# Design review: a nanobody against a YcaO domain-containing protein from Amycolatopsis

The surface that this nanobody covers is made of helices joined by loops, and it mixes greasy patches with charged and polar spots. The target is a YcaO domain-containing protein from Amycolatopsis, and the sequence shown may be only one domain of it.

Target sequence: MYMTTVALAATEGAPQRRLDSNLVVDLLWALAAPELGIQHLRVVTGPGRIRLVVFSVAADARSGALAGKSLCENAIRSAPQLRGWYVEPGAADRPVARSD

On the target, the helical part of the site includes N22, L23, D26, L27, A30 and L31. The loops around it bring P15, Q16, R17, R18, D20, P80 and Q81. A binder therefore meets leucines beside acidic D20 and D26, with basic R17 and R18 close by in sequence.

Starting nanobody: EVQLQASGGGLVQPGGSLRLSCAASGITLSNALSSWYRQAPGKQREVVATISKGGYTDYQDSVEGRFTISRDMAKNTVYLQMNSLKPEDTAVYFCNALYYPRGIRDYWGQGTQVTVSS

Computed backbone of the complex, before any changes:
Amino acid sequence: MYMTTVALAATEGAPQRRLDSNLVVDLLWALAAPELGIQHLRVVTGPGRIRLVVFSVAADARSGALAGKSLCENAIRSAPQLRGWYVEPGAADRPVARSD
Amino acid sequence: EVQLQASGGGLVQPGGSLRLSCAASGITLSNALSSWYRQAPGKQREVVATISKGGYTDYQDSVEGRFTISRDMAKNTVYLQMNSLKPEDTAVYFCNALYYPRGIRDYWGQGTQVTVSS
């Protein structure tokens, strides 16, 4: 199992709201395709910012990082609650060590 | 077949109240993220209130403190209680349920007109 981090930010033209972290978790689970292998999500929110930790079953750390990025890109496209948000560059590019 | 039946709109004076209802069939709202949207003439449809599967809520800034989203799981119905209504709340209101077991699928109810005027 791989642990990766993804950061989302609201663009300058969008409201810099703090979304409820549990609402974001529920939204992401509603949008998580099974083939992404996502097992756990942890979310911390701030004004115009979302940081999430994604735990996934993947062939390698790069595949795990791509799963987290793919989930977030899909959420931005699909959920009006995230209109005007984006995945911050570099947050999903850095693999992290296995969690166990 | 999935259906969302929105009702409860009407004409009301400023400062008044309305309660919108959205009854669902074909899906169980306990497994959905439910939202109310509104669309004023000449404007884009915007999300007003959201209640997640776990019961967590989020509101548009302009309605927070005045509007309350809620659910009755026994009736499979989501509500929007609208208090202290203002002319700028005039719009067609739509309910939406986001349900994603195998892909992105959301469901929309028919609109219900809310008009706030003196």

The structures and binding effects here are all computed; none has been measured. The starting nanobody has no confident modelled pose, so its contacts cannot be read. Each mutant below is compared with the current lead, the best design up to that point.

1. The first mutant carries two replacements in the binder, L33K in CDR1 and Y100W in CDR3. According to the prediction, the pair makes the binder worse at holding the target, so the starting design remains the current lead. Neither version gives a reliable pose, so there are no contacts to explain the drop. L33K puts a charge where there was a greasy side chain, while Y100W keeps an aromatic ring, but the result cannot be divided between them.

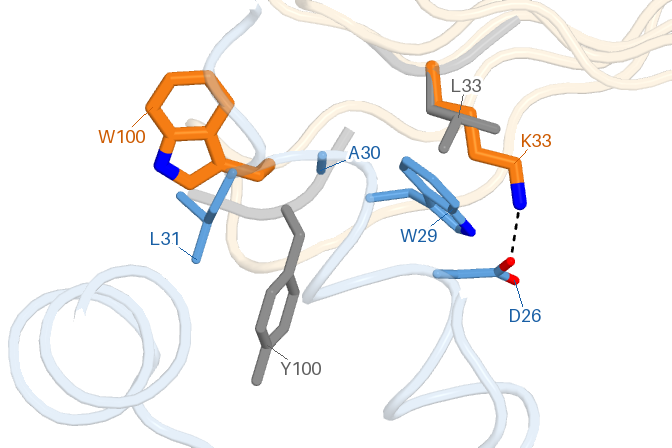
The binder replacements L33K and Y100W near target residues D26, W29, A30 and L31, with the old binder laid onto the new pose. Here and below, any dashes link polar atoms that lie close in one sampled model; the text follows the consensus of the predictions, so the two can differ.

2. The next mutant makes the replacement S52H in CDR2. With S52H, binding to the target is likely to be poorer, and the lead does not change. Histidine is much larger than serine and carries a ring, which may not suit this spot. That is only a guess from size, since neither side chain can be placed with confidence.

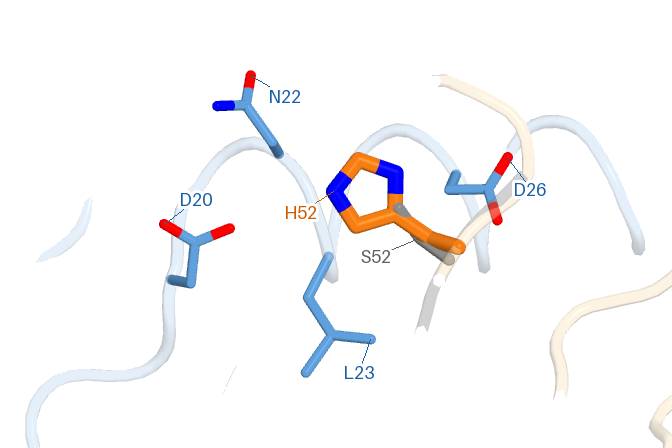
The binder replacement S52H near target residues D20, N22, L23 and D26.

3. This mutant makes the replacement K53F, also in CDR2. As a result of K53F, predicted affinity toward the target is gained, and F53 is carried forward in a new lead. The old lysine has no trustworthy pose, but F53 can be placed, and it rests against the target's D26. Phenylalanine has no charge to pair with that acid, so the contact is one of packing. Why it should beat lysine is not settled by the contacts.

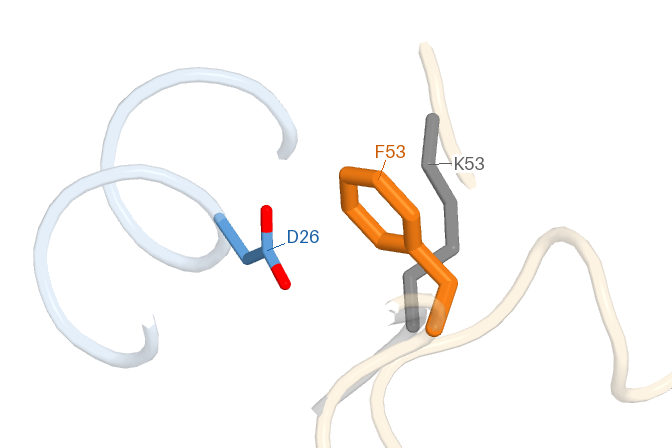
The binder replacement K53F near target residue D26.

4. Here the replacement is Y56F in CDR2, which removes one hydroxyl and keeps the ring. With Y56F in place, predicted binding falls sharply, and the lead keeps its tyrosine. In the lead, Y56 lies against the target's D20, N22 and L23; in the mutant, F56 has no dependable pose. The recorded contacts of Y56 are packing only, which phenylalanine could in principle provide, so they do not explain so large a drop.

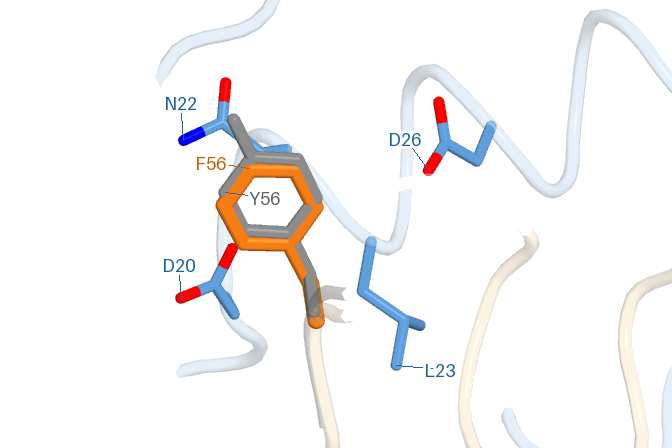
The binder replacement Y56F near target residues D20, N22, L23 and D26.

5. Two replacements come together in this mutant, L33T in CDR1 and Y100Q in CDR3. Assessed as a pair, they give a binder predicted to underperform the current lead, which stays as it was. L33 had packed against the target's L27, and T33 holds no lasting contact. Y100 had packed on W29 and A30; Q100 keeps A30 and adds a hydrogen bond to its backbone. Elsewhere, binder Y56 loses D20 and binder D58 loses L23. Less greasy contact may be part of the cause, but the shares of the two replacements remain unknown.

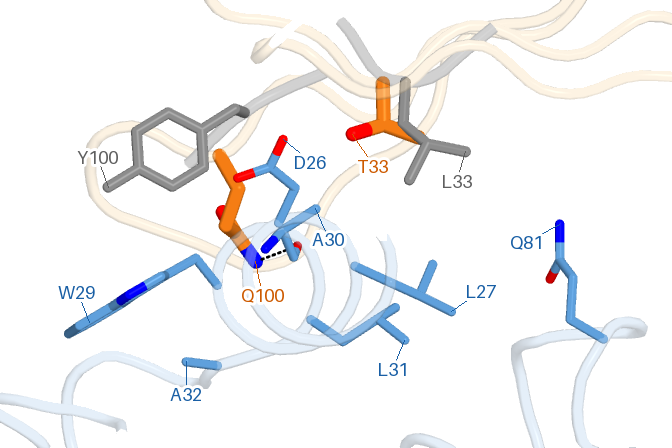
The binder replacements L33T and Y100Q near target residues D26, L27, W29, A30, L31, A32 and Q81.

6. This mutant makes the replacement D58S in CDR2. According to the prediction, the D58S variant binds the target far better than the current lead, and S58 is carried forward. The gain comes despite a lost salt bridge between D58 and the target's R17. S58 instead hydrogen-bonds to Q16 and still packs on L23. Around it, binder V47 now meets Q81, Q60 meets P15, and D61 forms a backbone-to-backbone hydrogen bond with P15. A small, neutral side chain may let these neighbors settle against the target.

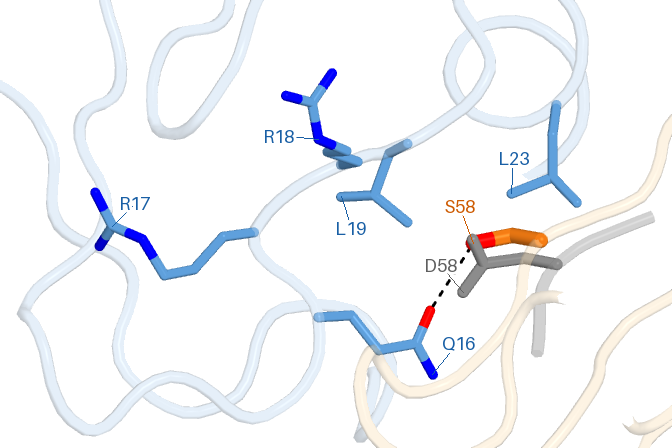
The binder replacement D58S near target residues Q16, R17, R18, L19 and L23.

7. The replacement in this mutant is S35L, in CDR1. According to the prediction, S35L makes the binder much worse at holding the target, and S35 stays in the lead. S35 hydrogen-bonds to the target's Q81, whereas L35 cannot be placed reliably. Leucine is bulkier and its side chain cannot hydrogen-bond, so the loss of that polar contact is a plausible reason.

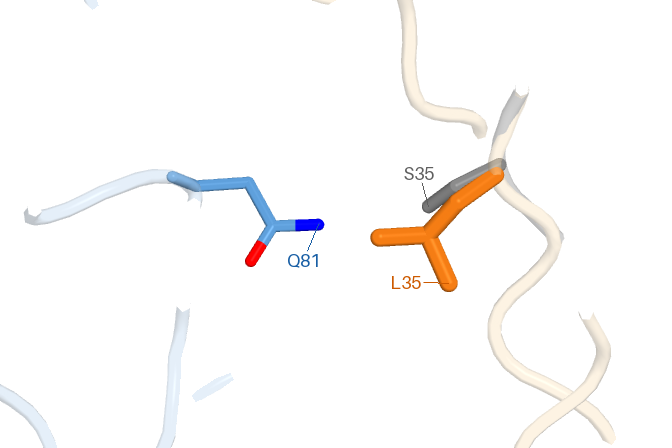
The binder replacement S35L near target residue Q81, with the variant laid onto the earlier design's pose.

8. This mutant makes the replacement T57H in CDR2. With T57H, binding to the target is likely to be comparable, and the lead keeps threonine. Both side chains only graze D20 and L23 on the target. A position with so little contact probably has little to lose or gain from the larger histidine.

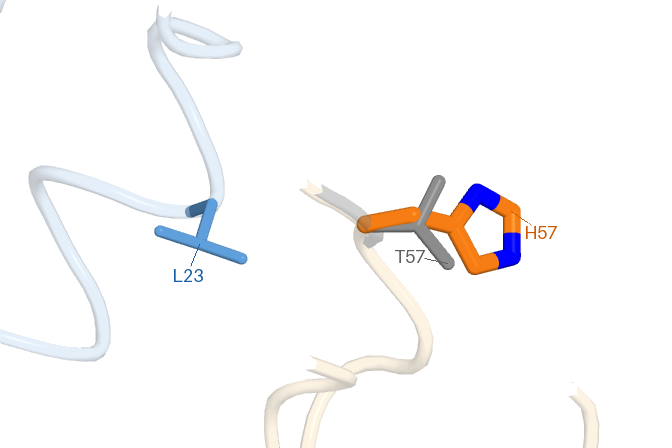
The binder replacement T57H near target residue L23.

9. Y56F is tried again, now on a lead that carries S58. As a result of Y56F, predicted affinity is neither gained nor lost, and the lead keeps tyrosine. Y56 and F56 pack on the same target residues, D20, N22 and L23. The shared ring seems to do the work here, with the hydroxyl adding little. The sharp drop seen with the same replacement in the earlier lead remains unexplained.

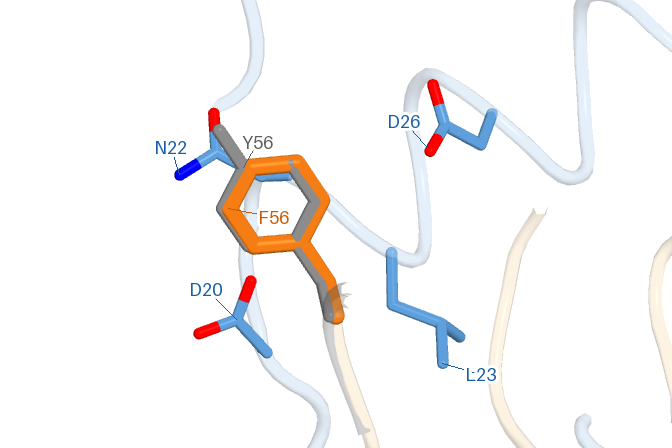
The binder replacement Y56F near target residues D20, N22, L23 and D26.

10. The replacement here is S58L in CDR2. With S58L in place, predicted binding falls heavily, and S58 remains in the lead. L58 packs on the target's Q16, L19, L23 and Q81, more residues than serine reaches, but the side-chain hydrogen bond to Q16 is gone. Binder Y59, through its backbone, and D61 now hydrogen-bond to Q16. Against that, V47 loses Q81, T50 loses L23 and Q60 loses P15. Leucine's bulk probably gains its own contacts at its neighbors' expense.

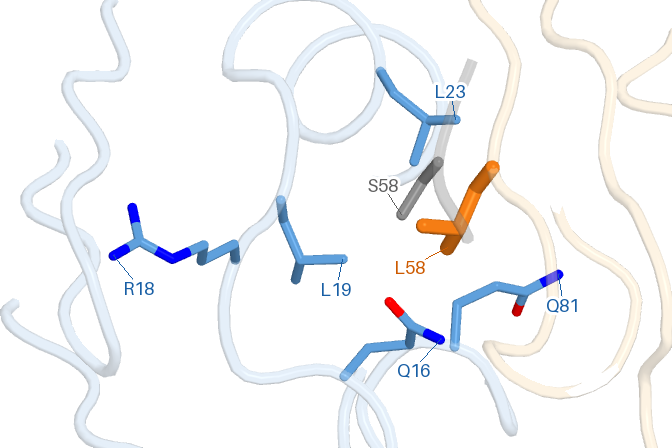
The binder replacement S58L near target residues Q16, R18, L19, L23 and Q81.

11. This mutant joins two replacements, G54R in CDR2 and L98W in CDR3. Assessed together, they give a binder predicted to outperform the current lead, and both are carried forward. G54 had offered only a backbone hydrogen bond to the target's D26; R54 packs on that acid and forms a salt bridge with it. L98 had packed on A30, while W98 covers L27, L31, S78 and A79. Binder Y100 gives up W29. Opposite charge at D26 and a broad aromatic surface over the leucines are both sensible reasons, but this mutant cannot separate them.

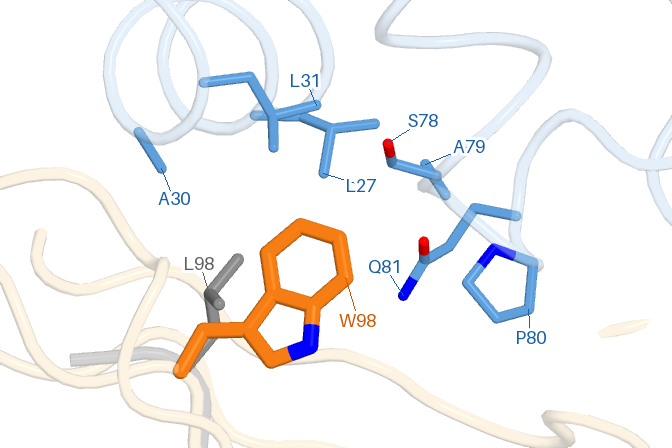
The binder replacement L98W, made together with G54R, near target residues L27, A30, L31, S78, A79, P80 and Q81.

12. The replacement in this mutant is R54K, in CDR2. According to the prediction, the R54K variant binds the target far worse than the current lead, so R54 stays. K54 still packs on the target's D26 but no longer forms the salt bridge. Binder D61 also loses its hydrogen bond to the backbone of R17. Both side chains are positively charged, so charge alone does not seem to be enough; arginine's larger, flatter charged group may suit D26 better.

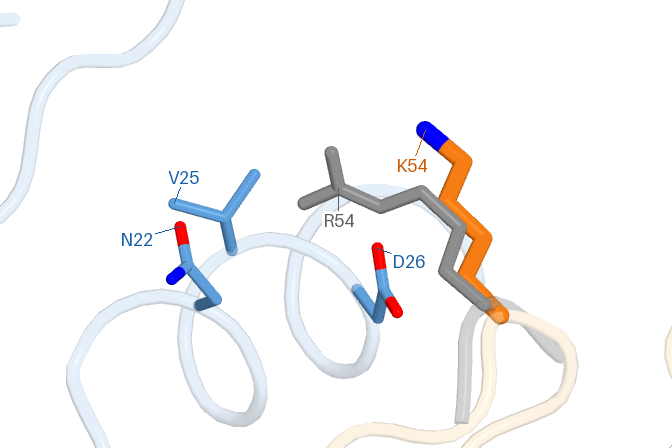
The binder replacement R54K near target residues N22, V25 and D26.

13. Y56F is made once more, on the lead with R54 and W98. According to the prediction, it makes the binder no better or worse at holding the target, and Y56 is kept. Tyrosine packs on the target's N22 and L23, and phenylalanine packs on both and also on D20. Again the aromatic ring appears to be what counts in this setting.

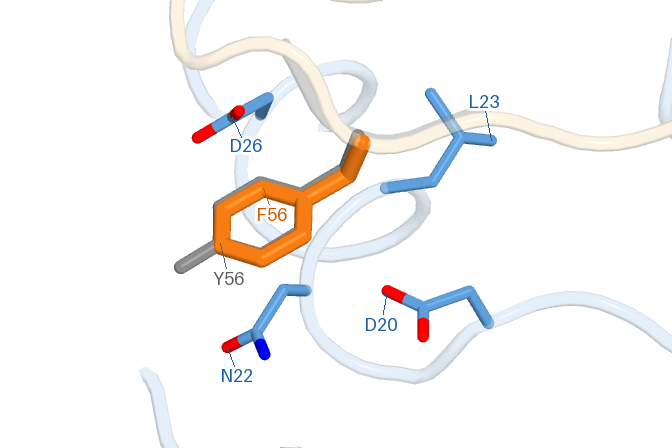
The binder replacement Y56F near target residues D20, N22, L23 and D26.

14. This mutant makes the replacement R102K in CDR3. With R102K, binding to the target is likely to be comparable, and the lead keeps arginine. R102 packs on the target's P34, while K102 has no stable contact. Since losing the contact costs nothing in the prediction, it probably contributes little.

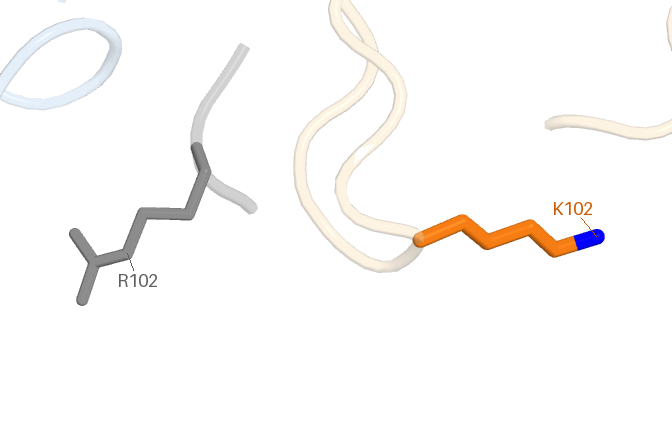
The binder replacement R102K, with the old binder laid onto the new pose and no target residue close enough to be drawn.

15. Two CDR2 replacements are paired here, S52G and S58N. As a result of the pair, much predicted affinity is lost, and both serines stay in the lead. S52 hydrogen-bonds to and packs on the target's D26; G52, with no side chain to offer, merely skims L23 and D26. N58 trades the bond to Q16 for hydrogen bonds to the backbones of R18 and D20, and packs on L19, D20 and L23. Binder D61 loses its hydrogen bonds to P15 and R17. The missing serine hydroxyl at 52 may matter, but the pair leaves the blame shared.

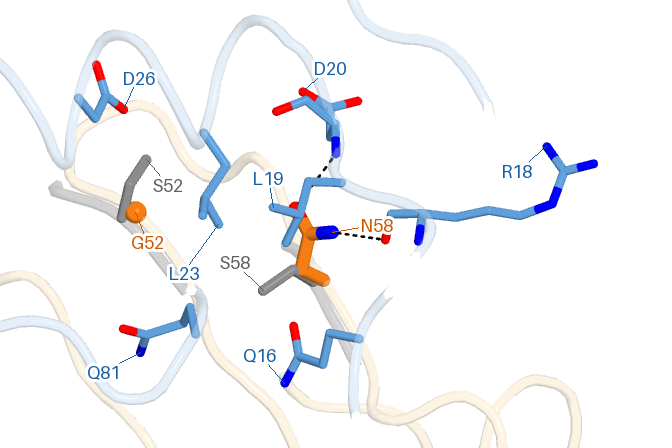
The binder replacements S52G and S58N near target residues Q16, R18, L19, D20, L23, D26 and Q81.

16. This mutant makes the replacement S52A alone. With S52A in place, predicted binding falls steeply, and S52 is kept. Alanine is close to serine in size but has no hydroxyl, so it cannot make the side-chain hydrogen bond to the target's D26. A52 has no confident pose. The result suggests that the hydroxyl matters, and that losing it could account for at least part of the previous mutant's drop.

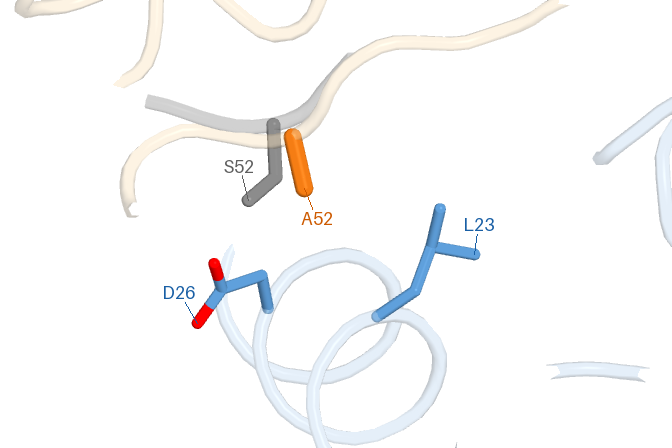
The binder replacement S52A near target residues L23 and D26.

17. The replacement here is Y100N in CDR3. Assessed against the current lead, the binder is predicted to perform about the same, and Y100 stays. Y100 packs on the target's A30; N100 instead hydrogen-bonds to the backbone of A30. One modest contact seems to stand in for the other.

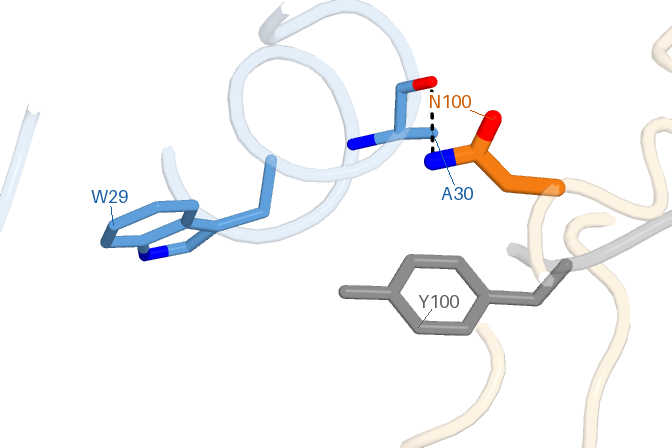
The binder replacement Y100N near target residues W29 and A30.

The best design overall is the lead from mutant 11, which carries K53F, G54R, D58S and L98W. It is predicted to bind far better than the start, and its modelled interface is confident.

Final nanobody: EVQLQASGGGLVQPGGSLRLSCAASGITLSNALSSWYRQAPGKQREVVATISFRGYTSYQDSVEGRFTISRDMAKNTVYLQMNSLKPEDTAVYFCNAWYYPRGIRDYWGQGTQVTVSS

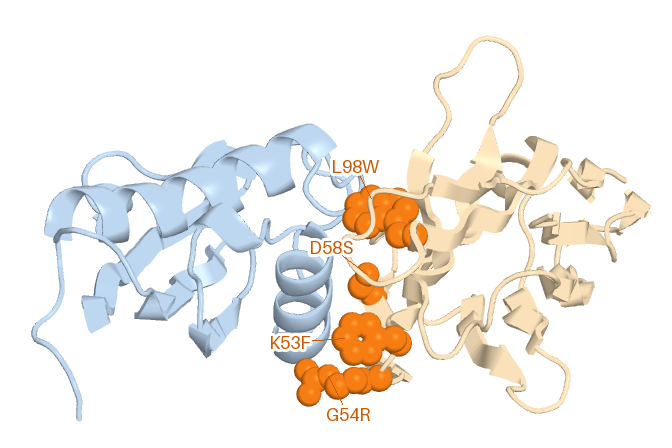
The whole final complex, with the target pale blue, the binder pale orange, and the side chains that differ from the start shown as orange spheres.

What this target wants from a binder, as far as the predictions go, is a precise polar CDR2 beside a greasy CDR3. The target's D26 is the main polar anchor. The predictions favor serine at binder position 52, where histidine and alanine each do worse alone and glycine does worse in a pair. They favor arginine at 54, since lysine loses the salt bridge, and phenylalanine over lysine at 53.

At 58 they favor a small, neutral serine that reaches Q16 and leaves room for its neighbors. Aspartate and leucine do worse there, and asparagine does so only alongside S52G. At 35, serine's hydrogen bond to Q81 looks worth keeping, and leucine is best avoided.

An aromatic ring suits 56, against N22 and L23; phenylalanine matches tyrosine in the two later leads, though not in the earliest one. Tryptophan at 98 fits the greasy ground around L27 and L31, but it was tried only together with G54R, so its own value is unproven. A greasy residue at 33 also looks sensible against L27, though both replacements there came in pairs.

Positions 57, 100 and 102 tolerate the single replacements tried in the later leads, which makes them candidates for changes made for other reasons. The patterns to avoid are bulk at 35 or 58 and the loss of the polar groups that reach D26.